# Mutations in a minibinder against ribosome silencing factor

The target was ribosome silencing factor from Planctomycetota.

Target sequence: MPTMQQVSEIVDKVRTRLKDAESDGVYLKVVDERLDDDWLYIVVAPTRPGVRASDHARLMSRVERELRQQGDDKVLLVPAIED

Starting binder: RRRARLLRFAFRRLMRLVIEFFLDEAPDFPELIRLLRRLLDRFERGEDPEPEFRKVFREVRRKPGLDEETVEIFEYLIRQLRLLPRRMRRRLRR

Backbone model:
């Protein structure tokens, strides 16, 4: 079971990766995180209109793969769209 | 107590993203889009989506013309989606 510190570290890694992607024109941010049954769900939403689903999916997939390579393999990024 | 709602939310959001991703990358494959929409529909009705997941994986692997990275991302997302109904079922049985 991950500690609060471990959760915070993972979420910070995601925030950093999303911030870095802004230089490629992809604007996403973390808007929520929930720990459920040892899985960390990190909700990610566009910060601007017009973010393409393909860019959203590619970035989320890349971030998850990088986290898994570092041993953080019970993390799921969840896309949100502001309605 | 509301854990099933989180998992349903995650499934719906990911399915929408996967469908939109595929429409962006390969709009000429309506049979795969139909399978993805049927998968979401079965999930919303509380039916077991596993047979539809197997069909989706079969169709993705048969898809000519998509670049390798796109196929890898798509299969990865579908695998993540496939795990969610199982986690949901374990929760609801407690």
């Amino acid at each position: 079971m991950p500690t609060m510190q471990q959760v915070s570290e993972i979420v910070d890694k995601v925030r950093t990766r999303l911030k870095d992607a802004e230089s490629d024109g992809v604007y996403l941010k973390v808007v929520d995180e929930r720990l459920d049954d040892d899985w960390l769900y990190i909700v990610v939403a566009p910060t601007r209109p017009g973010v393409r689903a393909s860019d959203h999916a590619r970035l989320m997939s890349r971030v998850e793969r990088e986290l898994r390579q570092q041993g953080d393999d019970k993390v799921l990024l969840v896309p949100a769209i502001e309605d | 107590r509301r854990r099933a709602r989180l998992l349903r939310f995650a499934f719906r959001r990911l399915m929408r993203l996967v469908i939109e991703f595929f429409l962006d990358e390969a709009p000429d494959f309506p049979e795969l889009i139909r399978l993805l929409r049927r998968l979401l529909d079965r999930f919303e009705r509380g039916e077991d989506p596993e047979p539809e997941f197997r069909k989706v994986f079969r169709e993705v692997r048969r898809k000519p013309g998509l670049d390798e990275e796109t196929v890898e991302i798509f299969e990865y997302l579908i695998r993540q989606l496939r795990l969610l109904p199982r986690r949901m079922r374990r929760r609801l049985r407690r």

All structures and effects on binding described here are a model's predictions, plausible estimates that were never measured.

## Round 1: E25Y and L84V

In the starting binder, which served as the current lead, E25 lay against target S54 and formed a salt bridge with target R58, while L84 rested on target L76. E25Y with L84V was predicted to make a looser binder. Y25 offered R58 a hydrogen bond but no opposite charge, and the shorter V84 hardly reached L76. Either loss could have contributed.

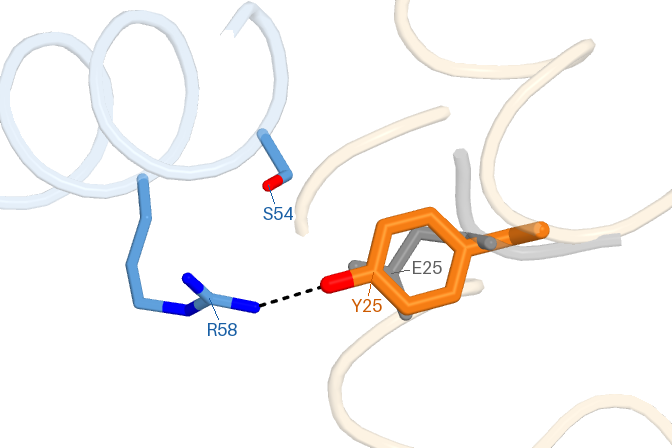
E25Y near target S54 and R58, with the old side chain gray, the new one orange and target residues blue. Dashes in these pictures mark polar contacts in a single prediction; the text follows the consensus of the predictions, so the two can differ.

## Round 2: L14P, D24N and L77F

Binder L14 sat on target L76 and P79, D24 bonded to target R52 and S54, and binder L77 grazed target A57. Built from the current lead, the triple variant was computed to be much the weaker binder. It had no reliable placement on the target. Proline lacks a backbone NH and may have disrupted helix 1, although its effect was not isolated.

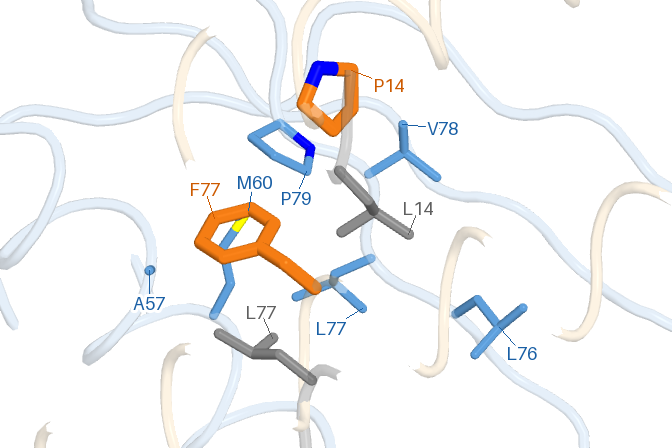
L14P and L77F near target A57, M60, L76 and P79.

## Round 3: F9E and R91A

Binder F9 covered target V78, and R91 formed salt bridges with target D36 and D37. The variant lost much of its predicted affinity. Neither new residue kept a lasting contact. Glutamate is a poor partner for valine and alanine cannot pair with aspartate, so both mutations plausibly did harm.

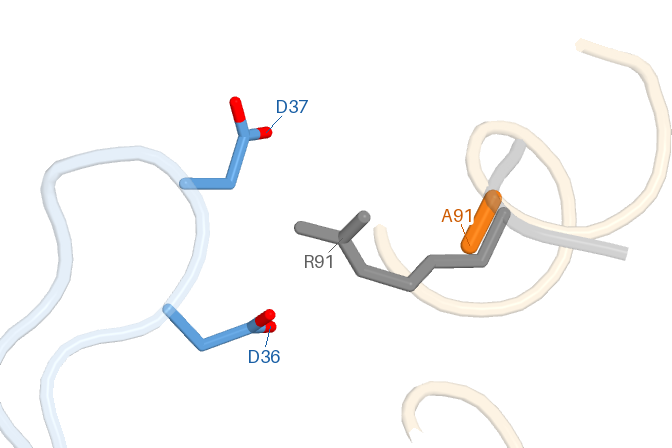
R91A near target D36 and D37.

## Round 4: L7I, L77K and L84I

Binder L7 touched target Y41, binder L77 brushed target A57, and L84 met target L76. With all three mutated, the modelled strength of binding shrank sharply. No dependable complex emerged. Putting lysine's charge in a partly enclosed leucine position may have been costly, but the cause remained uncertain.

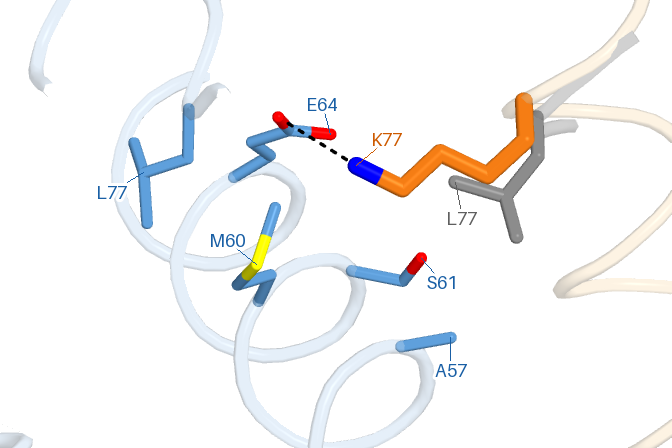
L77K near target A57, M60, S61 and E64.

## Round 5: Y76F and R86Q

Binder Y76, in helix 4, lay along target S61 and E64 and hydrogen-bonded to E64 and R68, whereas R86 had no regular partner on the target. The pair seemed to hurt predicted binding badly. F76 kept the ring contacts but, lacking a hydroxyl, lost the hydrogen bonds, and Q86 stayed out of contact. The missing bonds need not explain the drop, since R86Q could have acted through the binder's own structure.

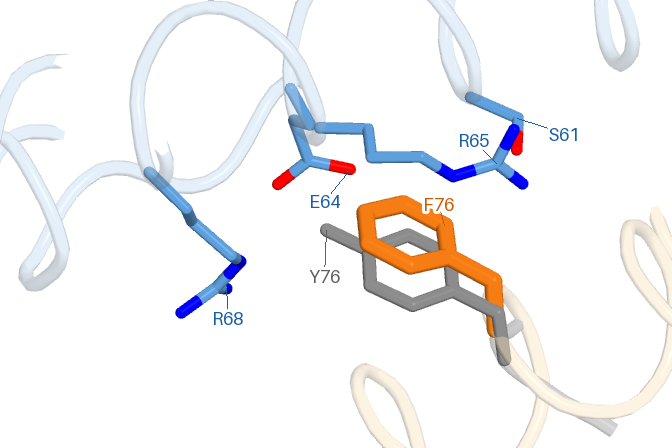
Y76F near target S61, E64, R65 and R68.

## Round 6: I73T and Q80E

Binder I73 leaned on target R58, while Q80 hydrogen-bonded to target R68 and touched L76. Judged against the current lead, the variant's predicted hold was firmer, and it became the new lead.

T73 fitted against both A57 and R58 of the target. E80 formed a salt bridge with R68, despite lying near the like-charged target E64. The new charge pair and a smaller, polar neighbor for R58 may both have helped.

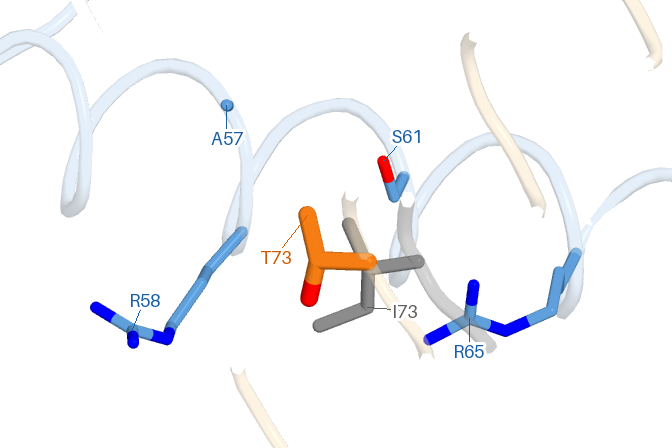
I73T near target A57, R58, S61 and R65.

## Round 7: L14P, E20A and E25F

Binder L14 contacted target L76 and P79, E20 skimmed target A53, and E25 paired with target R58. These mutations were expected to make a far looser binder than the current lead. As in round 2, a variant containing P14 could not be placed with confidence. That strengthened the suspicion of a distorted helix, though E25F also removed a complementary charge.

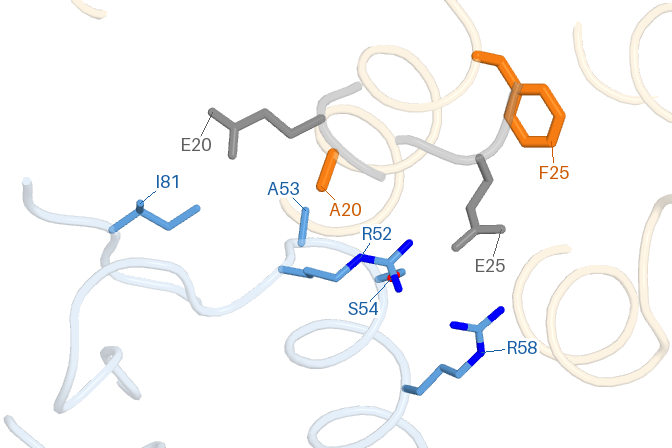
E25F and E20A, laid onto the earlier design's pose, near target R52, A53, S54, R58 and I81.

## Round 8: L7I, R13Q and E20R

Binder L7 rested on target Y41, R13 lay over target V78 and P79, and E20 only just reached target A53. The variant built from the current lead was predicted to be the stronger binder, and all three mutations were carried forward.

Q13 kept the V78 and P79 contacts and hydrogen-bonded to the backbone of P79. R20 stretched across target I81 to the backbone of E82, and binder L17 also gained contact with I81, while I7 largely withdrew from Y41. A better grip on the target's acidic tail probably contributed, but no single mutation could take the credit.

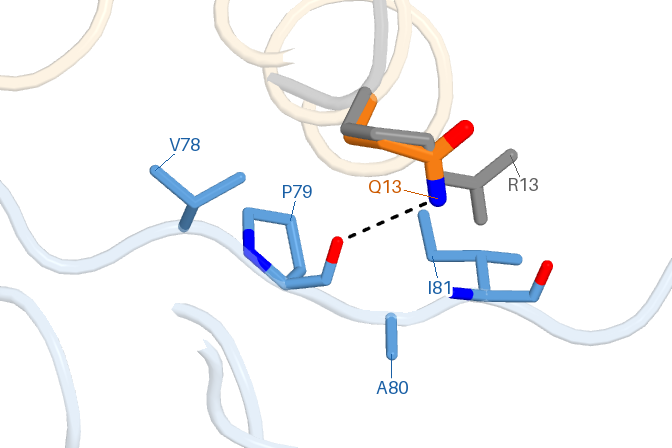
R13Q near target V78, P79, A80 and I81.

## Round 9: M15K and D24E

Binder M15 made no lasting target contact, and D24 hydrogen-bonded to the backbone of target A53 and S54. The variant suffered a large loss of computed affinity. E24 kept those bonds and added a salt bridge to target R52, while K15 remained off the interface. Binder Q13, however, lost target V78 and its bond to P79. Lysine may have disturbed the binder's own packing, since the contacts at the mutated sites did not explain the result.

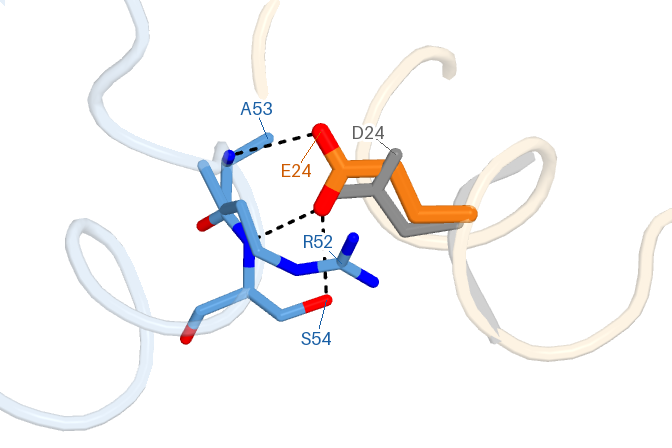
D24E near target R52, A53 and S54.

## Round 10: R3M, I7L and L83I

Binder R3 and I7 had only glancing contact with target D36 and Y41, respectively, and L83 had no persistent contact. For this variant, the predicted strength of binding fell steeply. M3 reached D36, L7 regained Y41, and binder I83 met target W39 and L76. Yet binder A10 lost Y41, and Q13 lost V78 and its bond to P79. The added contacts may have come at the expense of the fit of helix 1.

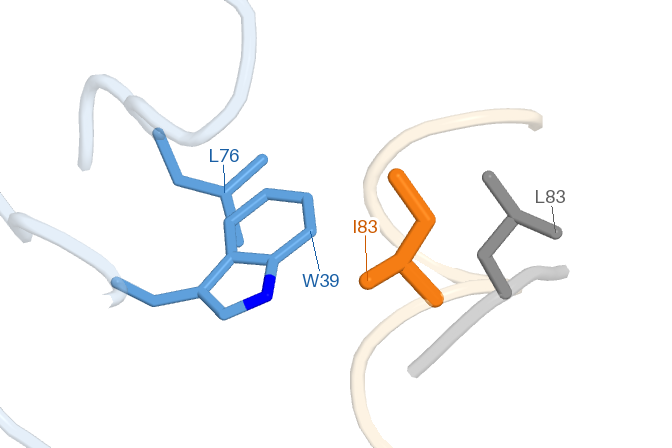
L83I near target W39 and L76.

## Round 11: D24E and Y76A

Binder D24 held the target backbone at A53 and S54. Y76 lay along target S61, E64 and R65, with hydrogen bonds to E64 and R68. Together the mutations seemed not to matter for predicted binding, and the current lead was retained.

E24 again paired with R52, while A76 kept only a faint contact with S61. Either the gain offset the loss, or the tyrosine mattered less than its contacts suggested.

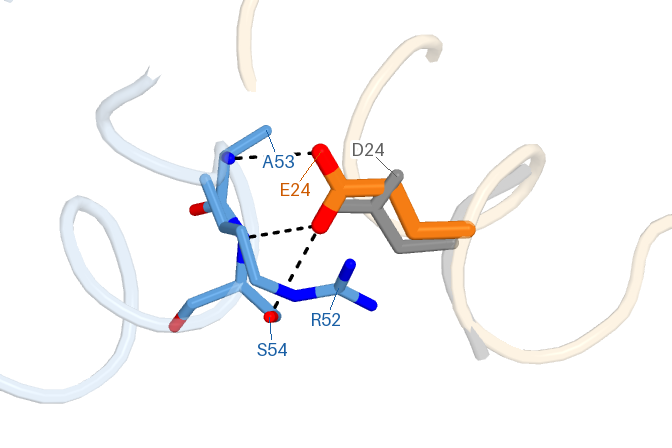
D24E beside target R52, A53 and S54.

## Round 12: L35Q and L83I

Neither binder L35, in helix 2, nor L83 touched the target consistently. Compared with the current lead, the variant's modelled hold was looser. I83 reached target W39 and Q35 stayed out of contact, but binder L14 lost target L76. A polar residue at 35 or a β-branched one at 83 may have unsettled the helical bundle.

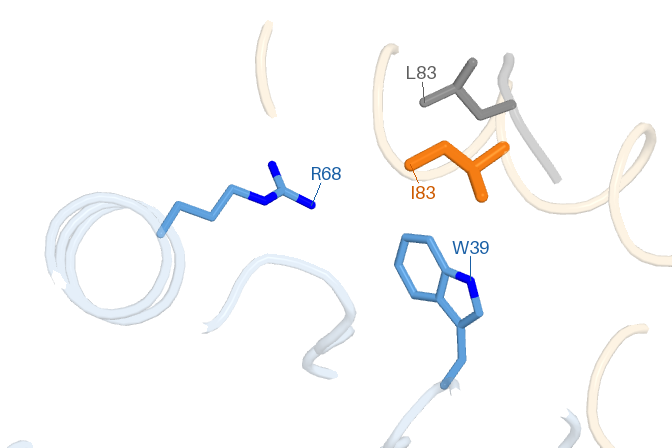
L83I near target W39 and R68.

## Round 13: D24E and R45N

Binder D24 bonded to the backbone of target A53 and S54, while R45, in helix 2, lay outside the interface. The mutations were predicted to leave the binder neither tighter nor looser, so neither was kept. E24 preserved the backbone bonds and touched R52 without forming a salt bridge, and N45 made no lasting contact. The longer acid apparently did much the same job as aspartate.

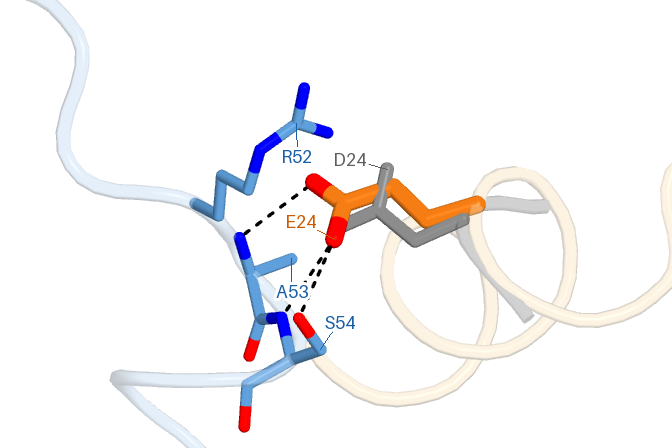
D24E with target R52, A53 and S54.

## Round 14: Q13F, R16M and R94N

Binder Q13 and R16 hydrogen-bonded to the target backbone at P79 and I81, respectively, and R94 paired with target D37. This variant of the current lead was computed to be by far the weaker binder. Its position on the target was uncertain. Phenylalanine and methionine side chains cannot donate such bonds and asparagine has no charge, so several polar anchors were probably lost at once.

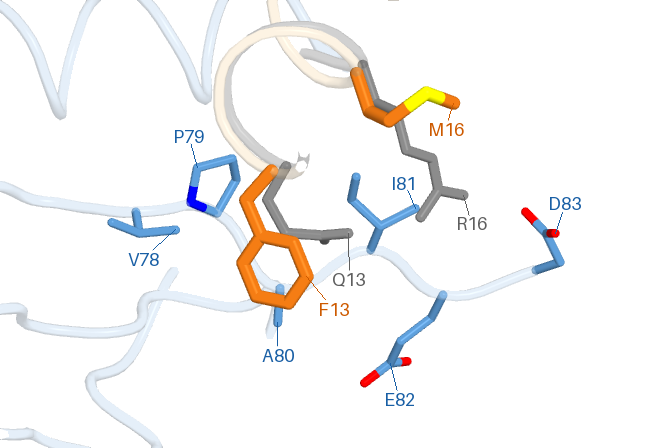
Q13F and R16M along target V78 through D83.

## Round 15: D24E and V71K

Binder D24 engaged the backbone of target A53 and S54, and V71 had no stable target contact. The variant kept about the same predicted affinity and did not replace the current lead. E24 bridged to R52, while K71 stayed clear. D24E had now been tolerated with three different partners, which pointed to M15K as the likelier problem in round 9.

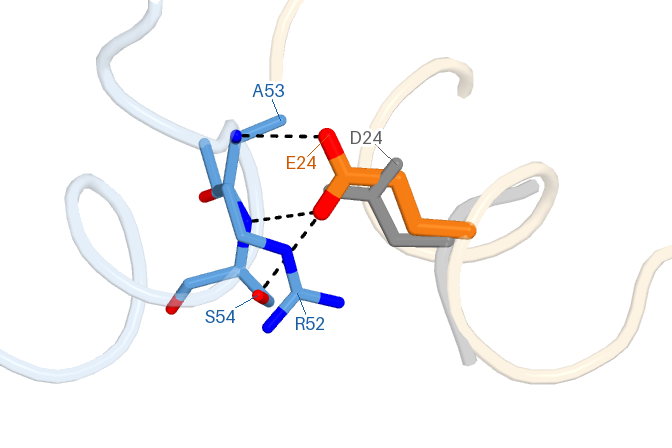
D24E next to target R52, A53 and S54.

## Round 16: R16K and L84V

Binder R16 lay along target I81 and D83 and bonded to the I81 backbone, while L84 rested on target L76. The expected strength of binding dropped greatly. K16 formed a salt bridge with D83 but lost the backbone bond, V84 scarcely reached L76, and binder Q13 lost its bond to P79. Preserving charge or hydrophobicity was apparently insufficient without the original reach and shape.

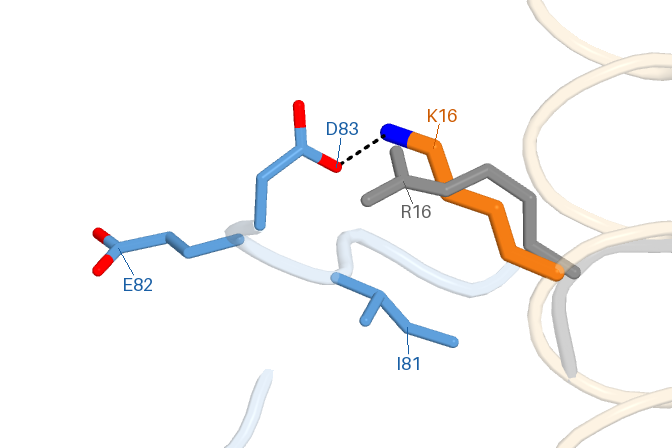
R16K near target I81, E82 and D83.

## Round 17: A10Y, L14M and R16K

Binder A10 nestled against target Y41 and V78, L14 sat on target L76 and P79, and R16 bonded to the I81 backbone. The combination seemed to hurt predicted binding. Y10 extended to target V43, M14 kept leucine's partners, and K16 again traded the backbone bond for a salt bridge. Binder L6 lost Y41, and F9 and Q13 lost V78, suggesting that the bulky tyrosine pushed its neighbors away.

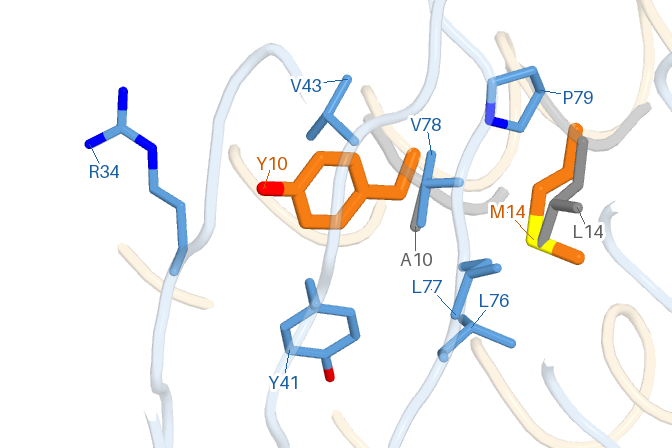
A10Y and L14M near target Y41, V43, L76, V78 and P79.

## Round 18: Q13M, R16F and Y76D

Binder Q13 and R16 held the target backbone at P79 and I81, and Y76 bonded to target E64 and R68. Against the current lead, the variant's predicted hold was far looser. The model found no convincing arrangement. As in round 14, positions 13 and 16 had both become nonpolar, and binder D76 may also have repelled target E64.

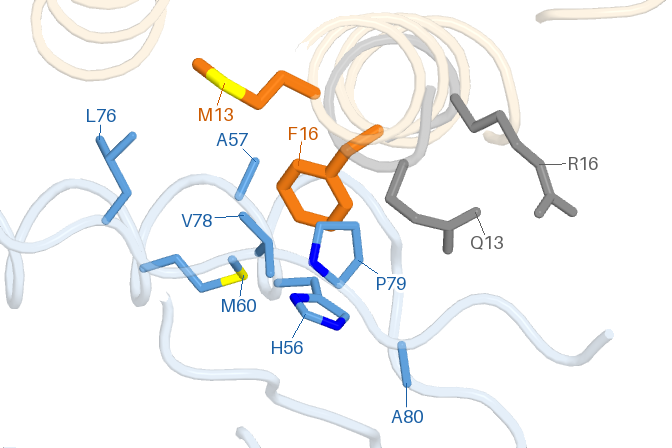
R16F and Q13M near target H56, M60, V78, P79 and A80.

## Round 19: R3M, A10Y and L83I

Binder R3 brushed target D36, A10 fitted against target Y41 and V78, and L83 made no steady contribution to the interface. The mutations were predicted to yield a looser binder. M3 reached target D36 and Y41, Y10 added V43, and I83 met W39 and L76. Binder L6, F9 and Q13 lost the same contacts as in round 17, again suggesting crowding by the tyrosine.

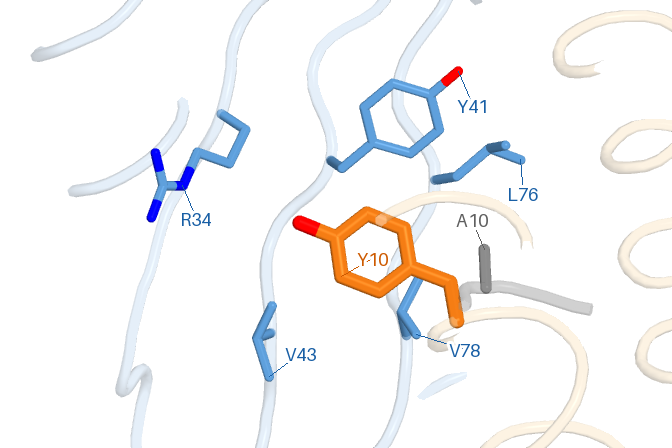
A10Y near target R34, Y41, V43, L76 and V78.

## The final design

The best design was the lead from round 8, carrying L7I, R13Q, E20R, I73T and Q80E. It was predicted to bind far better than the starting binder, with a confidently modelled interface.

Final binder: RRRARLIRFAFRQLMRLVIRFFLDEAPDFPELIRLLRRLLDRFERGEDPEPEFRKVFREVRRKPGLDEETVETFEYLIRELRLLPRRMRRRLRR

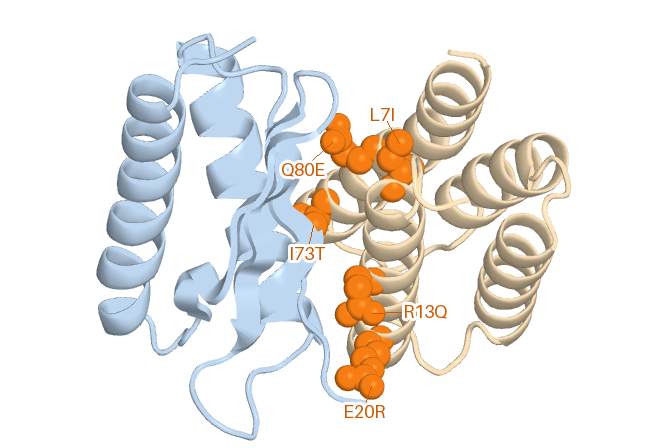
The final complex, with the target pale blue, the binder pale orange and the side chains that differ from the start shown as orange spheres.

## What this target wants from a binder

The predictions favored an unbroken helix 1 with a closely fitting nonpolar face. Binder F9 and a small A10 met target V78, L14 covered L76 and P79, and L17 and F21 lay against the target helix around A57. From helix 4, a full-length leucine at 84 reached target L76.

Around that center, the predictions favored hydrogen-bond donors for the exposed backbone of target P79, I81 and E82, supplied by binder Q13, R16 and R20. Either aspartate or glutamate at 24 suited the backbone of target A53 and S54. Binder E25 and E80 complemented target R58 and R68, with a small T73 beside R58, while R91 and R94 answered target D36 and D37. The aromatic ring at binder 76 was dispensable in at least one combination.

The predictions disfavored variants with proline at 14, tyrosine at 10, valine at 84, isoleucine at 83, lysine at 16, or nonpolar residues at both 13 and 16. Lysine at 15 or 77 was also suspect. Because mutations always came in groups, these preferences remain inferences, but added contacts repeatedly failed to help when helix 1 lost part of its grip on target V78 and P79.